# Fitting a minibinder to the MerR-type domain of HI_0293

A surface that mixes oily side chains with polar groups poses a chemical problem: a binder must cover the former without leaving the latter cut off from both water and hydrogen-bond partners. Here that surface belonged to the HTH MerR-type domain of HI_0293, a probable heavy metal-dependent transcriptional regulator from Haemophilus influenzae.

Target sequence: MNISEAAKLVGLSTKQIRDYEKMGLIKPAVRSLSGYRNYGESDLERLHFIRHSRNVGFSLHQIAQLLAL

Starting 81-residue minibinder: MAEALRLIKEMGEKMRRKLEEEEDEAIEDAKQIARSVAGGLARGREELRDAYIDLFERIAEFKEISDEDREEIRRIIEALR

Computed backbone of the complex, before any changes:
């Protein structure tokens, strides 16, 4: 699915998803033949984890430590 | 590894506190995190998996959550095993 669809599904903005990619919290998105970002099931699981861990009260730094393993 | 295990324990404490305060989204956050973990975040990392299972078992024992939410959390725990 594209970045707009992923953002809606997870409840994030497209800017947040791009920022998380820049920060290394998620892998650089695989690009479609048209050049658009394509998000798979593992990408969505990671984005859900990030969003809900933030809601629980974790910083992005703490989340990065949880995901680095 | 030790830092991640400590953070998982801290996550459980934060979740329990939010549930005690009856925050509307607390249980949904817990369930979504559990789904992500069961989906593959702990794959190949048995120590993390065990720490998350302990976390979610404690949440499932929390008396203020509904029977429906408790059952869902227990299903997710079974998927982790």
């Amino acid at each position: 699915m594209n970045i707009s669809e992923a953002a809606k599904l997870v409840g994030l903005s497209t800017k947040q998803i791009r920022d998380y990619e820049k920060m290394g919290l998620i892998k650089p998105a695989v690009r479609s033949l048209s050049g658009y970002r394509n998000y798979g099931e593992s990408d969505l699981e990671r984005l859900h984890f990030i969003r809900h861990s933030r809601n629980v009260g974790f910083s992005l730094h703490q989340i990065a430590q949880l995901l680095a393993l | 590894m030790a830092e991640a295990l400590r953070l998982i324990k801290e996550m459980g404490e934060k979740m329990r506190r939010k549930l005690e305060e009856e925050e509307d989204e607390a249980i949904e956050d817990a369930k979504q995190i559990a789904r992500s973990v069961a989906g593959g975040l702990a794959r190949g990392r048995e120590e993390l998996r065990d720490a998350y299972i302990d976390l979610f078992e404690r949440i499932a024992e929390f008396k203020e959550i509904s029977d429906e939410d408790r059952e869902e959390i227990r299903r997710i725990i079974e998927a982790l095993r």

All structures and binding effects were computed, and only experiments could confirm them. A script chose the swaps, making each variant from the best design so far, called the template. Target residues are labelled as such; all others belong to the binder.

## 1. p.Ser36Ile and p.Arg45Lys

Ser36, in helix 2, touched target Phe49 and hydrogen-bonded to the backbone of target Glu45. Loop residue Arg45 bonded to the backbone of target Leu69. Honestly, the prediction looked like a wash, and the template stayed.

Both bonds disappeared, but Ile36 lay against target His48 and Phe49, perhaps compensating with nonpolar contact.

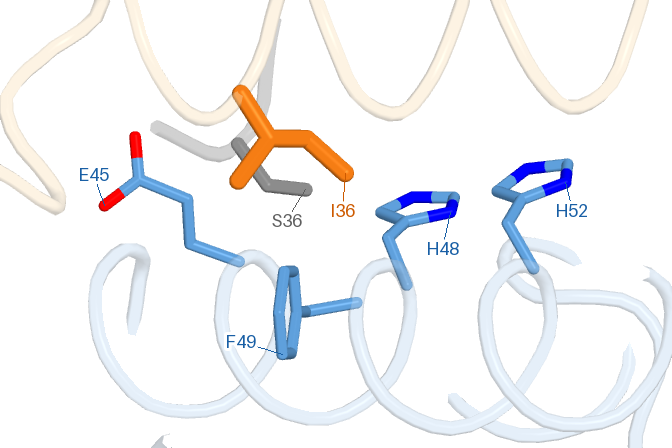
The p.Ser36Ile swap, old side chain gray and new orange, with target Glu45, His48, Phe49 and His52 in blue. These views use one predicted model apiece and draw its polar contacts as dashes; some don't hold up in repeat predictions, and the text doesn't count them.

## 2. p.Leu7Phe and p.Met11Leu

In helix 1, Leu7 touched target Phe58, Gln62, Gln65 and Leu66, while Met11 touched target Phe49 and Phe58. Predicted binding, given these swaps, dropped.

Phe7 kept the same partners, and Leu11 traded target Phe49 for target Val56. Either the bulkier ring or the loss of methionine's flexibility may have spoiled the fit.

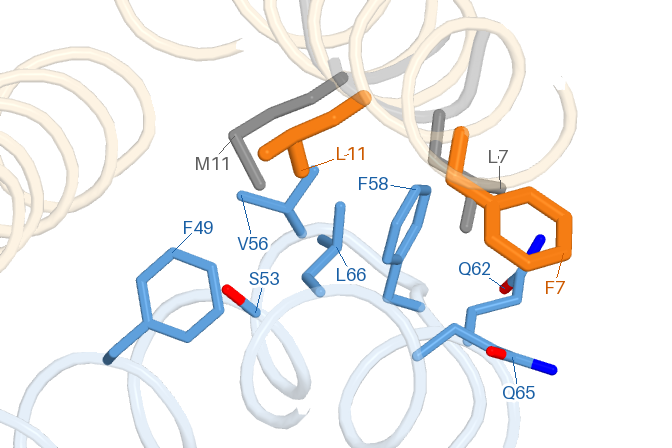
Swaps p.Leu7Phe and p.Met11Leu with target Phe49, Val56, Phe58 and Leu66.

## 3. p.Met11Phe and p.Ser36Gly

Consider these swaps at two neighbours of target Phe49. Relative to the template, computed affinity was lowered.

Phe11 met target Val56 and Phe58, while Gly36 lost serine's hydrogen bond and only grazed target Phe49. Glycine may also have destabilized helix 2.

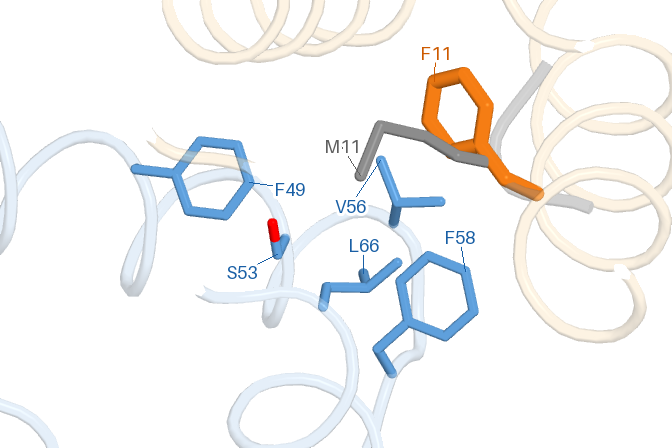
The p.Met11Phe swap with target Phe49, Val56 and Phe58.

## 4. p.Asp24Pro, p.Asp29His and p.Ser36Ala

Loop residue Asp24 had no stable target partner. In helix 2, Asp29 hydrogen-bonded to target His52 and Asn55, and Ser36 to target Glu45. Under these swaps, modelled binding was essentially unaffected, so the template stayed.

His29 bonded only to target His52 but also touched target Asn55 and Val56, and Ala36 still met target Phe49. Added packing possibly balanced the lost bonds.

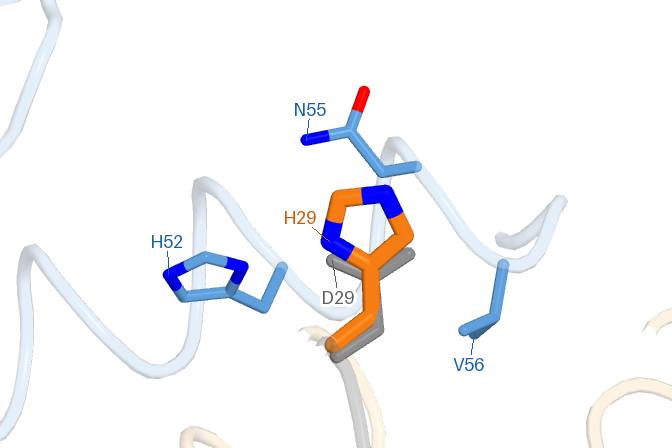
The p.Asp29His swap with target His52, Asn55 and Val56.

## 5. p.Leu7Lys, p.Lys14Tyr, p.Ser36Phe and p.Leu48Phe

Leu7 and Lys14 both touched target Phe58, Ser36 met target Phe49, and Leu48 met target Leu69. Grafting these swaps onto the template greatly loosened its predicted grip.

No reliable bound arrangement emerged. A charge at position 7 or crowding by the new rings could have been responsible.

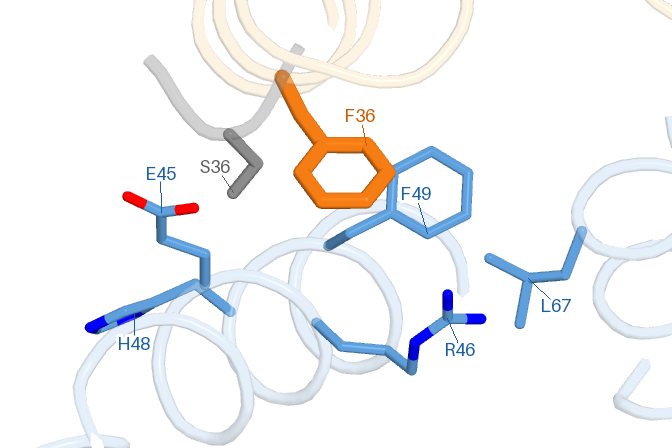
The p.Ser36Phe swap with target Glu45, His48 and Phe49.

## 6. p.Leu19Val and p.Ala42Phe

Neither Leu19 in helix 1 nor Ala42 in a loop consistently touched the target. For this pair, binding was expected to rise, and the variant became the template.

Phe42 reached target Phe49 and Leu67, and Tyr52 also gained contact with target Phe49. Val19 stayed out of contact, so the new ring covering an oily patch was the likelier cause, though it was not tested alone.

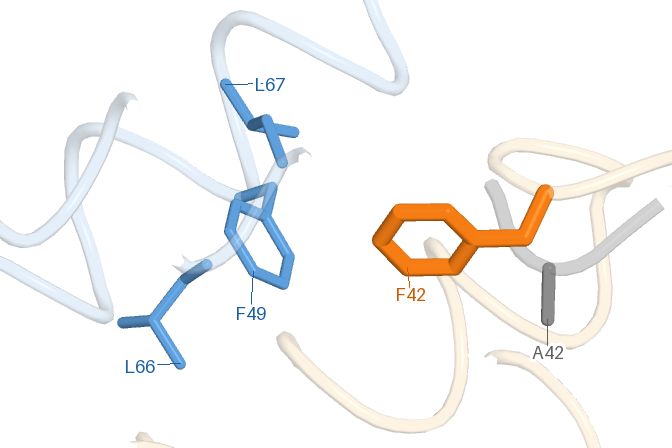
The p.Ala42Phe swap with target Phe49, Leu66 and Leu67.

## 7. p.Glu25Gly, p.Asp29His and p.Ser36Ala

Loop residue Glu25 lacked a lasting contact, Asp29 bonded to target His52 and Asn55, and Ser36 bonded to target Glu45. This variant looked like a slight improvement in the prediction and became the template.

His29 kept the bond to target His52, and Ala36 nestled against target Glu45 and Phe49. Alanine's preference for helices may have helped, but these two swaps also appeared in the neutral variant 4, so the loop swap or the newer template could have mattered.

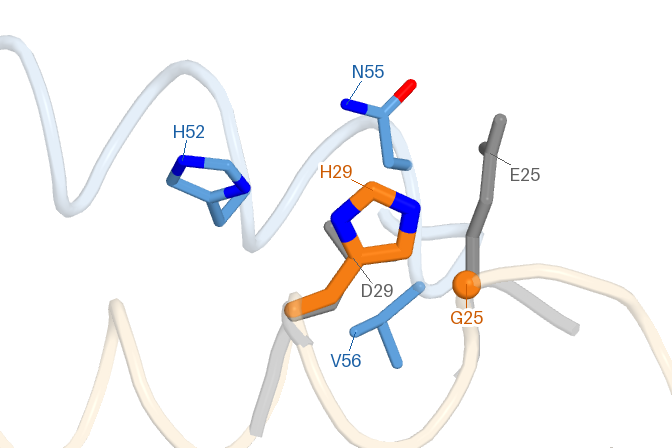
Swaps p.Asp29His and p.Glu25Gly with target His52, Asn55 and Val56.

## 8. p.Glu10Val, p.Lys14Val and p.Tyr52Thr

Glu10 and Lys14 lay against target Phe58. Tyr52, in helix 3, touched target Phe49 and bonded to the backbone of target Leu66. Given these swaps, predicted binding dropped sharply.

The binder could not be placed with confidence. Short, beta-branched side chains may have both lost reach and weakened the helices.

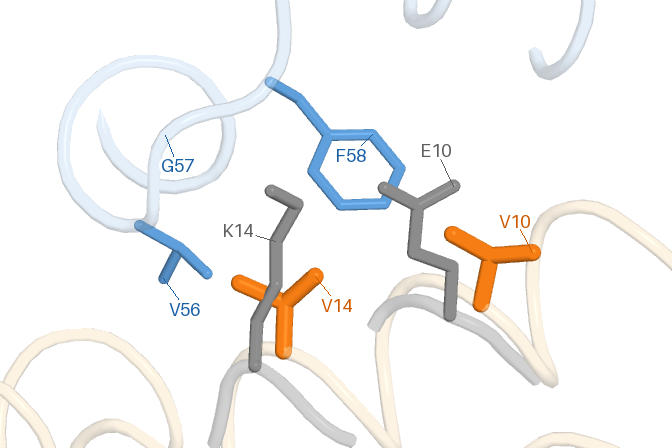
Swaps p.Lys14Val and p.Glu10Val with target Val56, Gly57 and Phe58.

## 9. p.Gln32Tyr and p.Ala36Gly

Consider these swaps in helix 2, where Gln32 touched target His52 and Ala36 touched target Glu45 and Phe49. Computed affinity was lowered.

Tyr32 added target His48, but Gly36 merely brushed target Glu45. Losing alanine's methyl group plausibly cost more than the ring supplied.

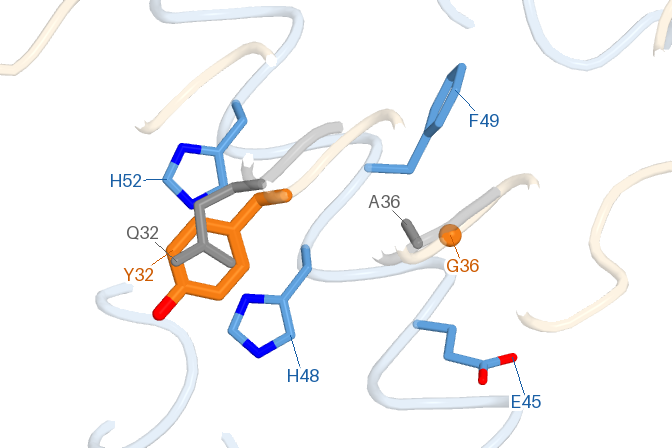
Swaps p.Gln32Tyr and p.Ala36Gly with target Glu45, His48, Phe49 and His52.

## 10. p.Tyr52Phe and p.Leu80Ile

Tyr52 bonded to the backbone of target Leu66, while Leu80 in helix 4 lay outside the interface. Under these swaps, modelled binding was worse.

Phe52 still touched target Phe49 but lacked the hydroxyl for that bond, which was the likeliest cost.

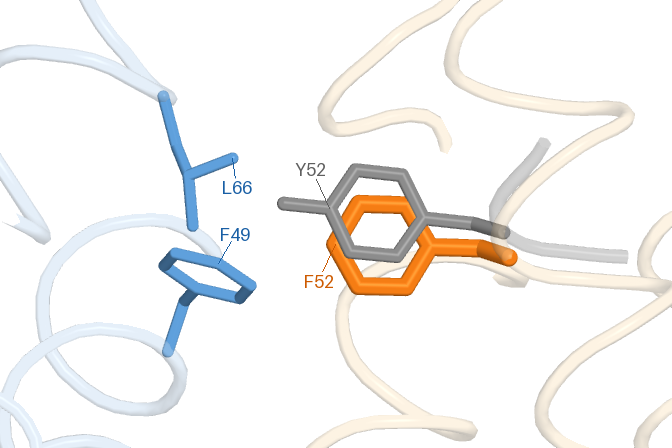
The p.Tyr52Phe swap with target Phe49 and Leu66.

## 11. p.His29Asp, p.Gln32Leu and p.Tyr52Phe

His29 and Gln32 both met target His52, while Tyr52 linked target Phe49 and Leu66. Grafting in these swaps loosened the predicted grip severely.

Asp29 regained a bond to target Asn55, Leu32 kept target His52, and Phe52 again lost the backbone bond. These contacts did not explain the size of the fall.

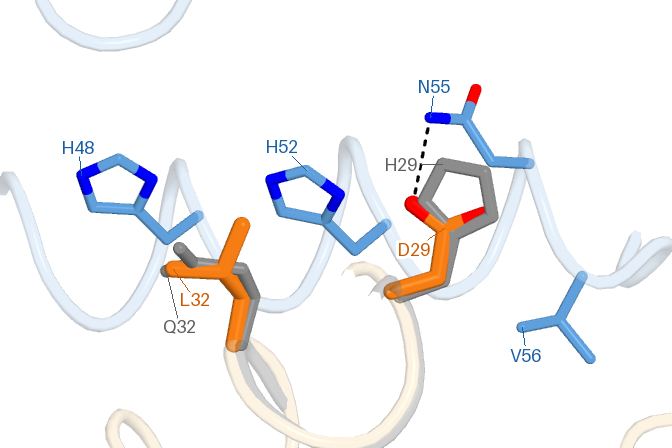
Swaps p.His29Asp and p.Gln32Leu with target His48, His52 and Asn55.

## 12. p.Gln32Tyr, p.Tyr52Phe, p.Glu64Asp and p.Arg70Lys

Gln32 touched target His52, and Tyr52 met target Phe49 and Leu66; Glu64 and Arg70 had no regular target partners. For this set, binding was expected to fall steeply.

Tyr32 reached target His48, Phe52 lost its bond, and Ala36 lost target Phe49. The ring at position 32 may have shifted helix 2, compounding the missing hydroxyl.

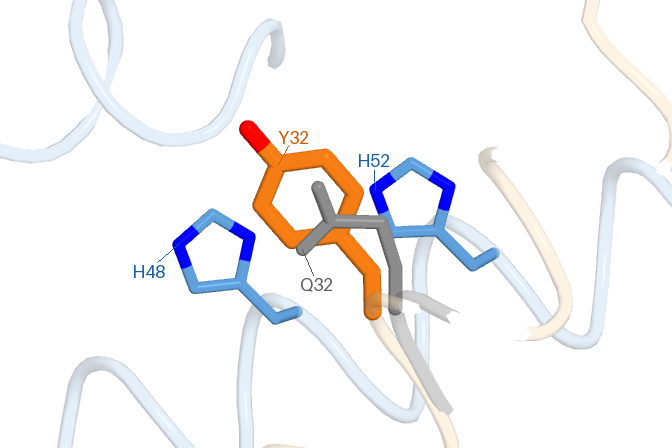
The p.Gln32Tyr swap with target His48 and His52.

## 13. p.Glu3Arg, p.His29Asn, p.Gln32Ala and p.Glu47Pro

Glu3 touched target Gln65, His29 and Gln32 touched target His52, and Glu47 made no lasting contact. Honestly, the prediction looked like a step backward.

Asn29 gained hydrogen bonds to target Asn55 and the backbone of target His52, while Arg3 only skimmed target Gln65. Proline, which lacks a backbone NH, may have disturbed helix 3.

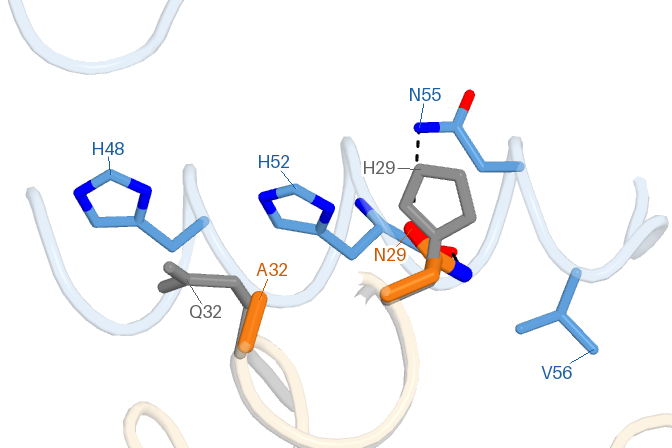
Swaps p.His29Asn and p.Gln32Ala with target His52 and Asn55.

## 14. p.Asp50Arg, p.Arg58Glu, p.Phe62Leu and p.Leu80Ile

These positions, spread over helix 3, a loop and helix 4, had no persistent target contacts. Predicted binding, given the swaps, rose, and this variant became the template.

The new residues also stayed off the target, though Phe42 added target Leu66. An indirect effect on the fold was possible, but the contacts offered no clear explanation.

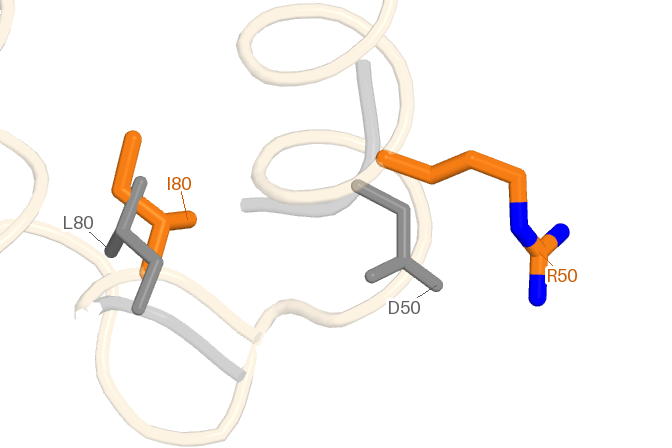
Swaps p.Asp50Arg and p.Leu80Ile, with no target residue near enough to draw.

## 15. p.Ala4Thr, p.Ile8Val, p.Lys14Leu and p.Ala36His

Consider these swaps where Ala4 and Ile8 grazed target Leu66, Lys14 spanned target Val56 and Phe58, and Ala36 met target Phe49. Computed affinity was greatly lowered.

Leu14 lost target Val56, and His36 bonded to target Glu45 but left target Phe49. New polar bonds apparently could not replace that nonpolar packing.

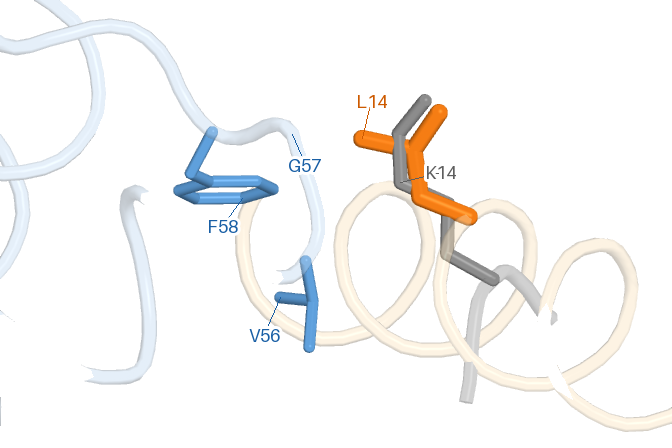
The p.Lys14Leu swap with target Val56, Gly57 and Phe58.

## 16. p.Lys18Gln and p.Val37Met

Lys18 in helix 1 rested on target Val56, and Val37 in helix 2 on target Phe49. Under these swaps, modelled binding was far worse.

Both contacts survived, and Gln18 added a bond to the backbone of target Val56. However, Phe42 lost target Leu67 and Met11 lost target Leu66, perhaps because the longer Met37 crowded the interface.

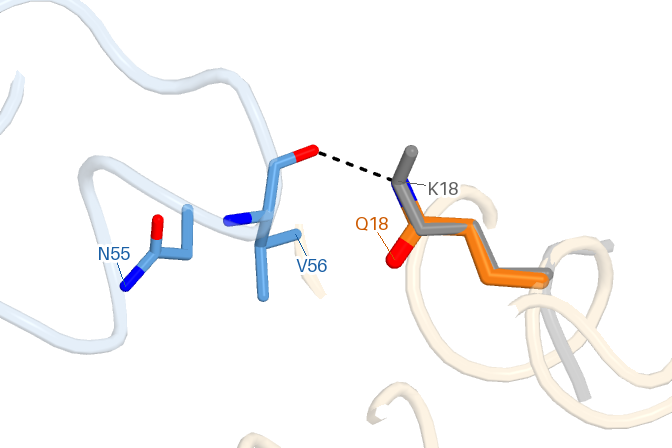
The p.Lys18Gln swap with target Asn55 and Val56.

## 17. p.Met11Phe, p.His29Asp, p.Ala36Gly and p.Phe42Glu

Met11 touched target Phe58 and Leu66, His29 bonded to target His52, and Ala36 and Phe42 shared target Phe49. Grafting these swaps onto the template greatly weakened its predicted grip.

No trustworthy complex resulted. Placing charged Glu42 against an oily patch was one plausible cause among several.

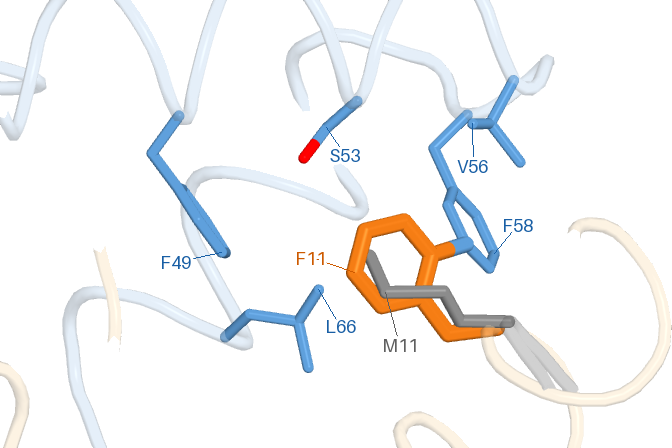
The p.Met11Phe swap with target Phe49, Phe58 and Leu66.

## The final design and what the predictions favor

Variant 14 was the best overall, with far better predicted binding than the start. It carried p.Leu19Val, p.Glu25Gly, p.Asp29His, p.Ser36Ala, p.Ala42Phe, p.Asp50Arg, p.Arg58Glu, p.Phe62Leu and p.Leu80Ile.

Final sequence: MAEALRLIKEMGEKMRRKVEEEEDGAIEHAKQIARAVAGGLFRGREELRRAYIDLFEEIAELKEISDEDREEIRRIIEAIR

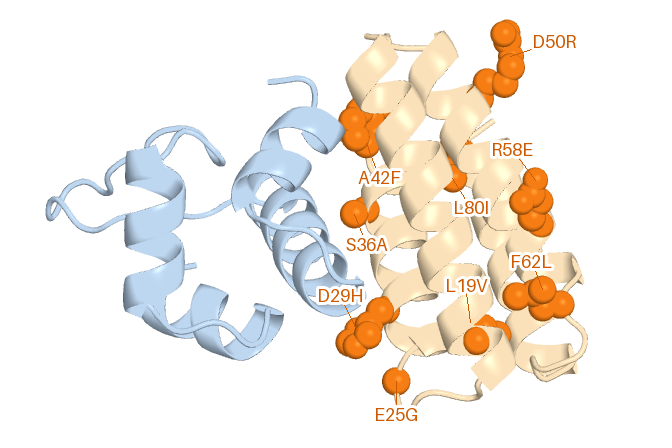
The final complex, target pale blue and binder pale orange, with side chains changed from the start as orange spheres.

The predictions favor close nonpolar cover of target Phe49, Leu66 and Leu67, with an aromatic ring at position 42 supported by Ile33, Val37, Leu41 and a small Ala36. They prefer tyrosine at 52, possibly for its bond to the target backbone, although that bond was not evident in the final complex. Along helix 1, they favor Leu7 and the long, flexible Glu10, Met11, Lys14, Met15 and Lys18 around target Val56, Phe58 and Leu66. Polar His29 and Gln32 suit target His52.

Because swaps always came in groups, the warnings are inferences. The predictions argue against glycine at 36, charge at 7 or 42, leucine or phenylalanine at 11, methionine at 37, replacing Lys14 or Gln32, and giving up nonpolar packing to gain a hydrogen bond.